Tuning an antibody Fv against a Bacteroidota acyl carrier protein

The antibody covers an acidic stretch of an acyl carrier protein from Bacteroidota, where a helix runs into a short strand beside several loops. Hydrophobic side chains lie among the carboxylates.

Target sequence: MDNKKLKETIISVVEDFFEDELEIEFDKSVTDCKLFGGDGPLDSMSLVTLLVNLEEVIEDEFNISLVLANEKAMSRRTSPFSRLNYLIDFILEEIQNSNEK

Starting Fv: VH: QVQLLESGGKLVKPGGSLRLSCAASGFTFSDHNMIWIRQAPGKGLEWISYIKRDSSRIIYADSLMGRFTISRDNAKNSLYLQMNSLRTEDTAVYYCARIGRLPISPNYSALVPDHWGQGTLVTVSS VL: DIVMTQSPLSLPVTPGEPASISCRSSQSVSATDTLTLLEWYLQKPGQSPQLLIYLASNRFSGVPDRFSGSGSGTDFTLKISRVEAEDAGVYYCMQMFQGPYTFGGGTKVEIK

Predicted starting complex, target first:
């Protein structure tokens, strides 16, 4: 698994979602940008839509089946989804755990 | 200062073709998504088409029925609208507009049409 | 297509008095709870349209604070607290939530 290509893909999906679905743009030079919670631009519905888009693209490009939008992750706290860097780390971790199974 | 100048509007006969241009200056054209809008004489505004800054996404109004093609040349700071199979109902002033980046938070900007050109008149008549 | 319906079609206003313009969308134009993809434009006589309000309530740079926008979901309002002579023209709402992007039919504000 090429983690660099995976990170680039995740960033691209988030960028395209913001621009195409929300008509907003984040500063690419700030990878610690806020996503969900606080003054981040996503609400619960848009977060779920983004996560589903990520699941689909990751499966299509890397042949990995993930469930990112699940009740446990959404209900316990928003830390993994609160910032772009946290989201990237969370996805990388979920893929690593899936491979170790 | 942002400037957009449309050109190429003229009288054409039904069934004819015409290419409109929009010359951009005062900003980095290649960083901005662009749209075309038209306004028939005495009527309201009608969005026509959208093109992303890298041309990877293009959207047309359904009313065009595939007769118009939007394109851009970022090296020439120019936006184009190729109009084919023109009809009398295509008679309008045609505007280009820039999608600007307007503040909503320290880390995010809204993508909104913030500047329009002066318009160019296309008249389709026998 | 999302239909944008404005009212009134024509609004005569005495200078110094308030004006209120309504825009209703056929479906929600909110992308999130905080992002409503609704803009207001003014087209003064003989001019191209100019941006007044973006995302339902944000005033564009240089727009006087007598202009304010409000609303969410499907119902939106543009208010002018004290109309001035230069405010005459046709006001349009526009949605960018879903292509094809659409404008309201316009509201003509006349001073008198």
């Amino acid at each position: 698994m090429d983690n660099k290509k995976l990170k680039e893909t995740i960033i691209s999906v988030v960028e395209d979602f913001f621009e195409d679905e929300l008509e907003i743009e984040f500063d690419k030079s700030v990878t610690d940008c806020k996503l969900f919670g606080g003054d981040g631009p996503l609400d619960s519905m848009s977060l779920v839509t983004l996560l589903v888009n990520l699941e689909e693209v990751i499966e299509d490009e890397f042949n990995i089946s993930l469930v990112l939008a699940n009740e446990k992750a959404m209900s316990r706290r928003t830390s993994p989804f609160s910032r772009l860097n946290y989201l990237i780390d969370f996805i990388l971790e979920e893929i690593q755990n899936s491979n170790e199974k | 200062q942002v400037q957009l100048l449309e050109s190429g509007g003229k009288l054409v006969k039904p069934g004819g073709s015409l290419r409109l241009s929009c010359a951009a200056s005062g900003f980095t054209f290649s960083d901005h998504n662009m749209i075309w809008i038209r306004q028939a004489p005495g009527k309201g505004l009608e969005w026509i088409s959208y093109i992303k800054r890298d041309s990877s996404r293009i959207i047309y109004a359904d009313s065009l029925m595939g007769r118009f093609t939007i394109s851009r040349d970022n090296a020439k700071n120019s936006l184009y609208l190729q109009m084919n199979s023109l009809r009398t109902e295509d008679t309008a002033v045609y505007y280009c507009a820039r999608i600007g980046r307007l503040p909503i938070s320290p880390n995010y900007s809204a993508l909104v049409p913030d500047h329009w050109g002066q318009g160019t008149l296309v008249t389709v008549s026998s | 297509d999302i239909v944008m319906t404005q009212s009134p079609l024509s609004l005569p206003v005495t200078p110094g008095e308030p004006a209120s313009i309504s825009c209703r969308s056929s479906q929600s134009v909110s992308a999130t709870d905080t992002l409503t993809l609704l803009e207001w434009y003014l087209q003064k006589p003989g001019q191209s349209p100019q941006l007044l309000i973006y995302l339902a309530s944000n005033r564009f740079s240089g727009v006087p604070d007598r202009f304010s926008g409000s609303g969410s979901g499907t119902d939106f309002t543009l208010k002018i607290s004290r109309v001035e002579a230069e405010d005459a023209g046709v006001y349009y709402c526009m949605q960018m939530f879903q292509g094809p992007y659409t404008f309201g039919g316009g509201t003509k504000v006349e001073i008198k």

Structures and outcomes here are computed, not measured, with each effect resting on how a predicted interface scores. Numbering is sequential along each chain and follows no antibody scheme.

The first variant combines heavy-chain N33->H in CDR-H1 and Y108->F in CDR-H3. The asparagine hydrogen-bonds to target E19, while the tyrosine lies against target F18, F26 and P41 and hydrogen-bonds to the K34 backbone. Computed binding goes up, and this becomes the working design. Both hydrogen bonds disappear, but the phenylalanine keeps the ring contacts and adds target I24, and heavy-chain N107 meets target C33. A nonpolar ring may suit this patch, though neither substitution is tested alone.

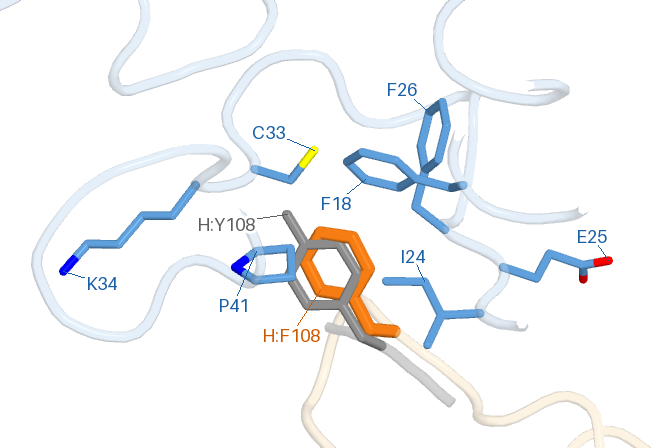
Heavy-chain Y108->F near target F18, I24, F26 and P41, with the old side chain gray, the new one orange and target residues blue. These views use one predicted model apiece and draw its polar contacts as dashes; the text counts only contacts that most of the models share.

Next come light-chain D33->S and L37->F in CDR-L1. The aspartate makes a backbone hydrogen bond to target D43 despite their like charges, and the leucine touches target E23. The variant scores far below the working design. The serine has no lasting contact, and the phenylalanine settles on target L22 and I24 while light-chain A31, T32 and L35 lose target L22. The ring may displace its neighbours.

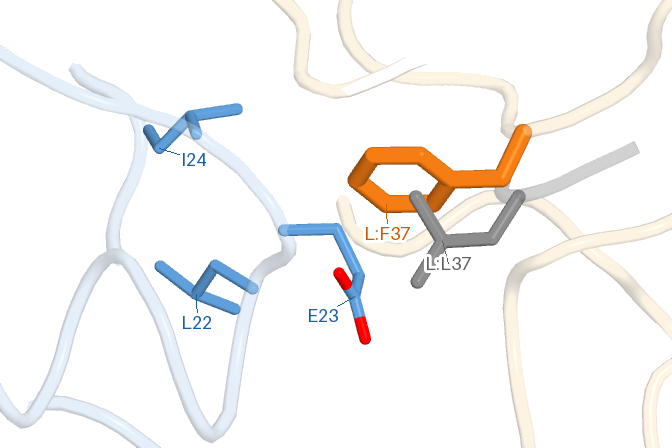
Light-chain L37->F beside target L22, E23 and I24.

Light-chain L37->Y replaces the same leucine at target E23, alongside heavy-chain I104->L, where CDR-H3 grazes target I24. This pair ranks worse. The tyrosine contacts target L22 and E23 and hydrogen-bonds to the L22 backbone, but light-chain A31 and T32 lose that leucine and light-chain D33 loses its hydrogen bond. Again, a ring seems to gain contacts at the loop's expense.

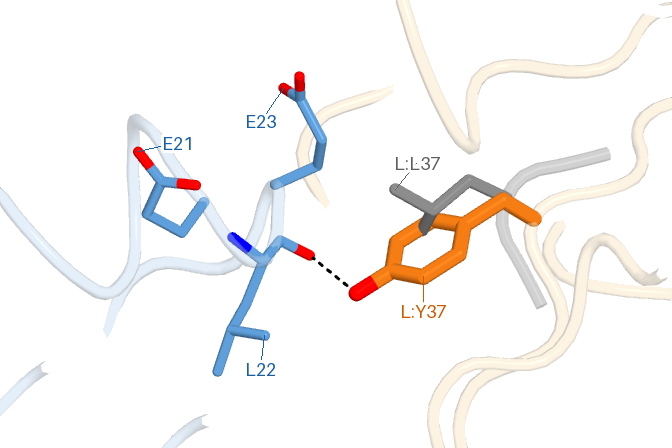
Light-chain L37->Y beside target E21, L22 and E23.

Light-chain A31->L and L37->I alter residues resting on target L22 and E23, respectively. Computed binding is about level, and the working design stays. The antibody adopts a different pose, with the new leucine on target L6 and F62 and the isoleucine skimming target F62 and I64. The tie therefore says little about the original site.

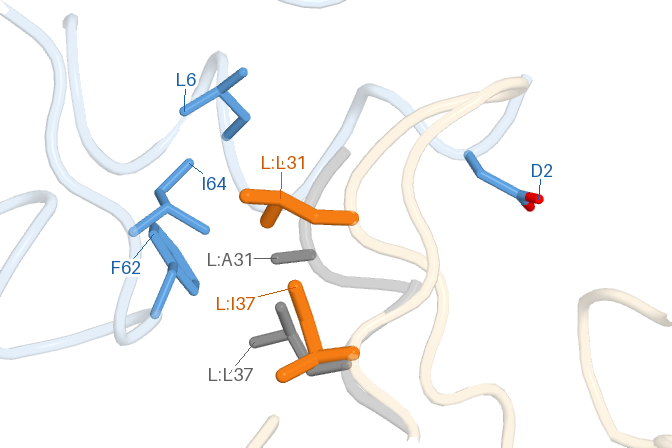
Light-chain A31->L and L37->I near target L6, F62 and I64, with the old binder laid onto the new pose.

Heavy-chain L111->M is paired with light-chain D33->E, which lengthens the acid facing target D43. The CDR-H3 leucine touches target E19, E23, I24 and E25, and shares a backbone hydrogen bond with E23. The variant is predicted to bind more weakly. Both new residues keep the same partners, so the contacts do not explain the decline.

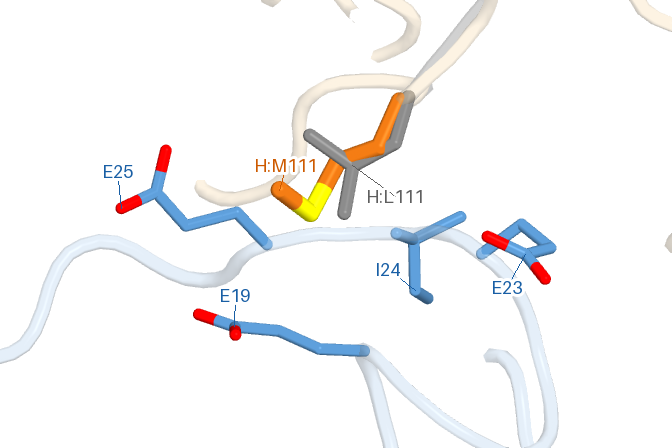
Heavy-chain L111->M among target E19, E23, I24 and E25.

Heavy-chain R53->K changes a CDR-H2 arginine that forms salt bridges with target E15, E19 and E25, while heavy-chain F108->Y returns a hydroxyl to the ring on target F18, I24, F26 and P41. Computed binding goes down. The tyrosine regains its bond to target K34, but heavy-chain N107 loses target C33 and the lysine bridges only to target E19. Arginine's broad guanidinium group probably serves clustered acids better.

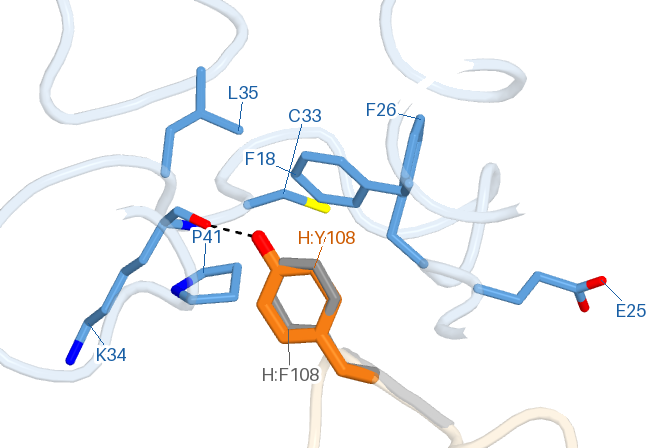
Heavy-chain F108->Y near target F18, F26, K34 and P41.

Heavy-chain R101->K alters a CDR-H3 salt bridge to target E25, and light-chain T34->E replaces a residue brushing target G40 and P41. The ranking is essentially unchanged, and neither is kept. Lysine preserves the bridge and the glutamate remains peripheral, suggesting that either positive side chain can serve a single acid.

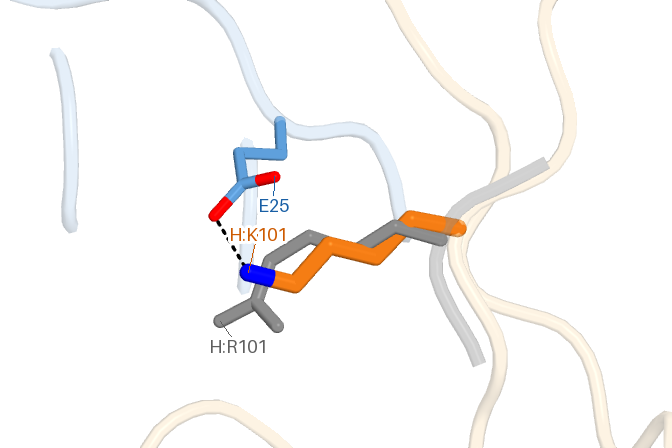
Heavy-chain R101->K facing target E25.

Heavy-chain A110->L enlarges a CDR-H3 residue in faint contact with target E23 and I24, while light-chain L37->S shrinks the leucine on target E23. Together they rank far worse. The larger residue gains nothing, and the serine finds no steady partner. Although light-chain L35 and M96 pick up contacts, light-chain A31 and T32 lose target L22, and the hydrogen bond to target D43 goes. The original leucine may help position CDR-L1.

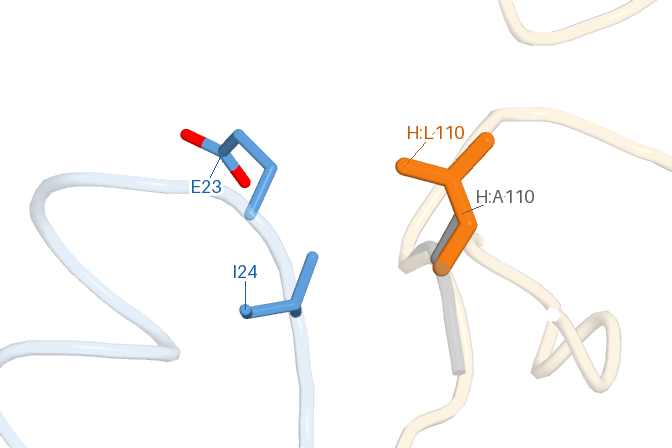
Heavy-chain A110->L beside target E23 and I24.

Heavy-chain L111->G removes the side chain lying across target E19 and E23 through E25, and light-chain D33->Q neutralizes the acid beside target D43. Computed binding falls steeply. No reliable pose emerges, so lost packing and a looser CDR-H3 are only possible explanations.

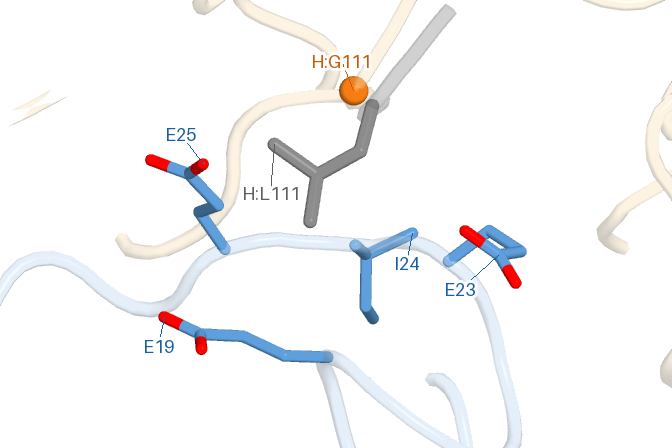
Heavy-chain L111->G with target E19, E23, I24 and E25.

Heavy-chain L111->T shortens that same side chain, together with heavy-chain S109->G, at a serine whose backbone pairs with that of target E25. This variant also scores far below the working design and cannot be placed with confidence. Less bulk and more flexibility might undermine the pairing along the target strand.

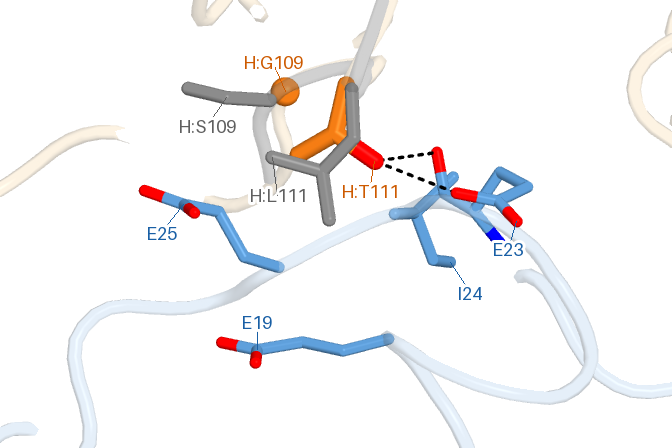
Heavy-chain L111->T and S109->G with target E19, E23, I24 and E25.

Heavy-chain R57->K changes a CDR-H2 residue resting on target D20, and heavy-chain L102->T changes a CDR-H3 residue with no stable target contact. The pair is predicted to strengthen binding, and both enter the working design. The lysine only grazes target D20 and the threonine has no steady partner, leaving the gain unexplained by contacts.

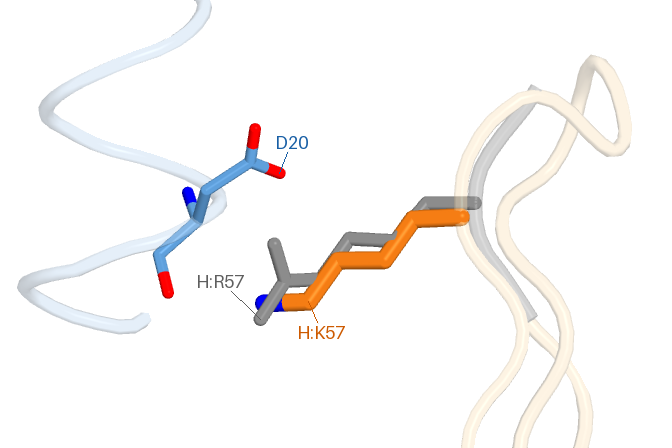
Heavy-chain R57->K near target D20.

Heavy-chain I104->V trims the residue skimming target I24, and light-chain L37->R replaces a leucine that now touches both target L22 and E23. The variant ranks worse. The arginine hydrogen-bonds to both backbones in place of that packing, while heavy-chain K52 and R53 lose salt bridges to target D16 and E15, respectively. Positive charge apparently needs careful placement even on an acidic surface.

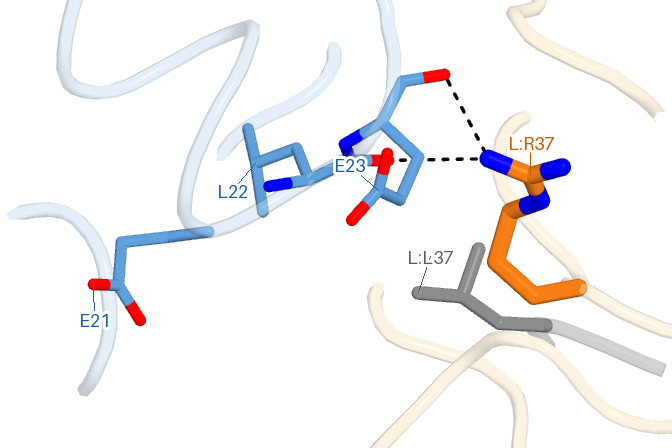
Light-chain L37->R beside target E21, L22 and E23.

Heavy-chain S109->R and L111->E put charges on the residues whose backbones pair with target E25 and E23. They are predicted to weaken binding greatly. Both backbone bonds survive, and the arginine adds a salt bridge to target E25. However, the glutamate sits close to target E19 and E23, where repulsion probably outweighs that gain.

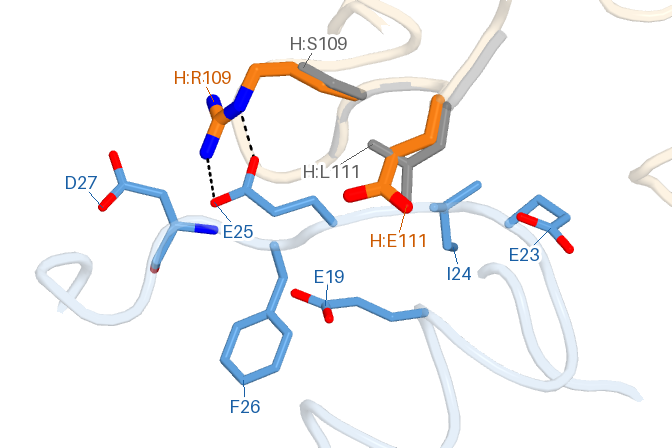
Heavy-chain L111->E and S109->R near target E19, E23, E25 and D27.

Heavy-chain P113->L changes a CDR-H3 residue without a steady target partner, and light-chain M96->R changes a CDR-L3 residue just reaching target E23. This variant scores above the working design and replaces it. The arginine forms a salt bridge with target E23, while the new leucine makes no lasting contact and heavy-chain L111 loses target E25. The bridge is the likelier cause, although removing proline could also matter.

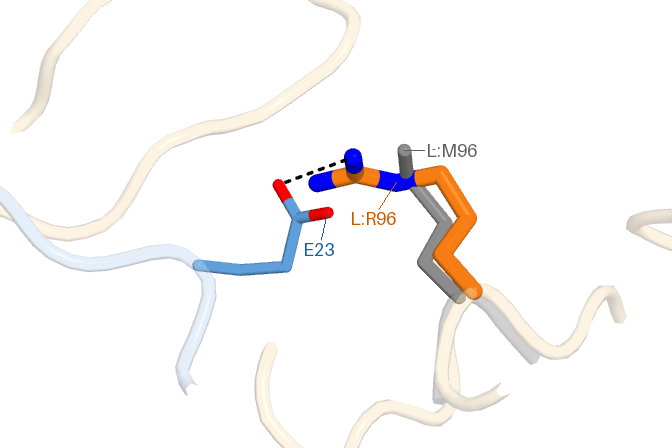
Light-chain M96->R facing target E23.

Heavy-chain I104->T and light-chain L37->E make polar the residues that brush target I24 and cover target L22 and E23, respectively. Computed binding drops, so neither is kept. The threonine has no stable contact, the glutamate retains only target E23, and light-chain T32 loses target L22. An acid is probably a poor cover for that hydrophobic side chain.

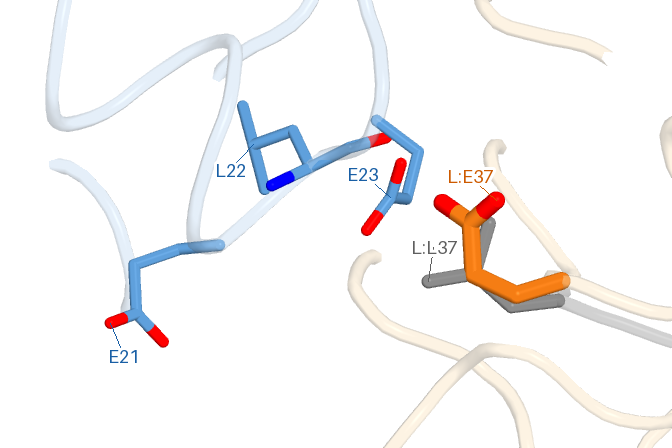
Light-chain L37->E beside target E21, L22 and E23.

The best design overall carries heavy-chain N33->H, R57->K, L102->T, Y108->F and P113->L with light-chain M96->R. It ranks far better than the start, and its interface is predicted with confidence.

Final Fv: VH: QVQLLESGGKLVKPGGSLRLSCAASGFTFSDHHMIWIRQAPGKGLEWISYIKRDSSKIIYADSLMGRFTISRDNAKNSLYLQMNSLRTEDTAVYYCARIGRTPISPNFSALVLDHWGQGTLVTVSS VL: DIVMTQSPLSLPVTPGEPASISCRSSQSVSATDTLTLLEWYLQKPGQSPQLLIYLASNRFSGVPDRFSGSGSGTDFTLKISRVEAEDAGVYYCMQRFQGPYTFGGGTKVEIK

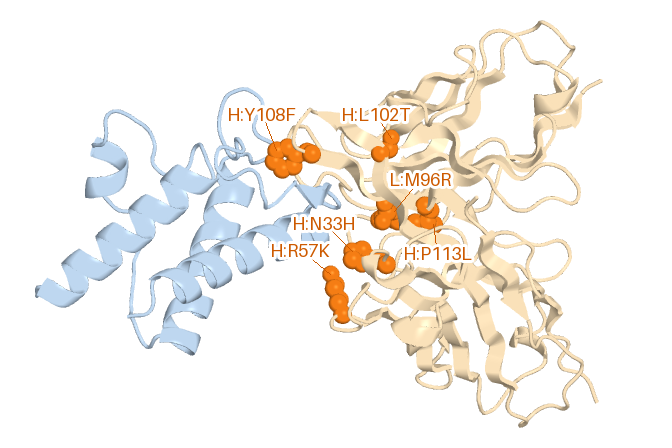
The whole final complex, with the target pale blue, the binder pale orange and side chains that differ from the start as orange spheres.

Because substitutions come in pairs, preferences at single positions remain inferences. The predictions favor positive side chains that reach the target's acids: heavy-chain K52 at target D16 and D20, heavy-chain R53 at target E15 and E19, arginine or lysine at heavy-chain 101 for target E25, and light-chain R96 at target E23. They also favor nonpolar packing, with heavy-chain F108 on target F18, I24, F26 and P41, leucine at heavy-chain 111, and light-chain L37 joining its CDR-L1 neighbours on target L22. Backbone hydrogen bonds from heavy-chain N107, S109 and L111 to target D27, E25 and E23, and from light-chain D33 to target D43, complete the interface.

The predictions disfavor variants with a small or acidic residue, or even methionine, at heavy-chain 111, with an aromatic, charged or small polar residue at light-chain 37, or with light-chain D33 replaced.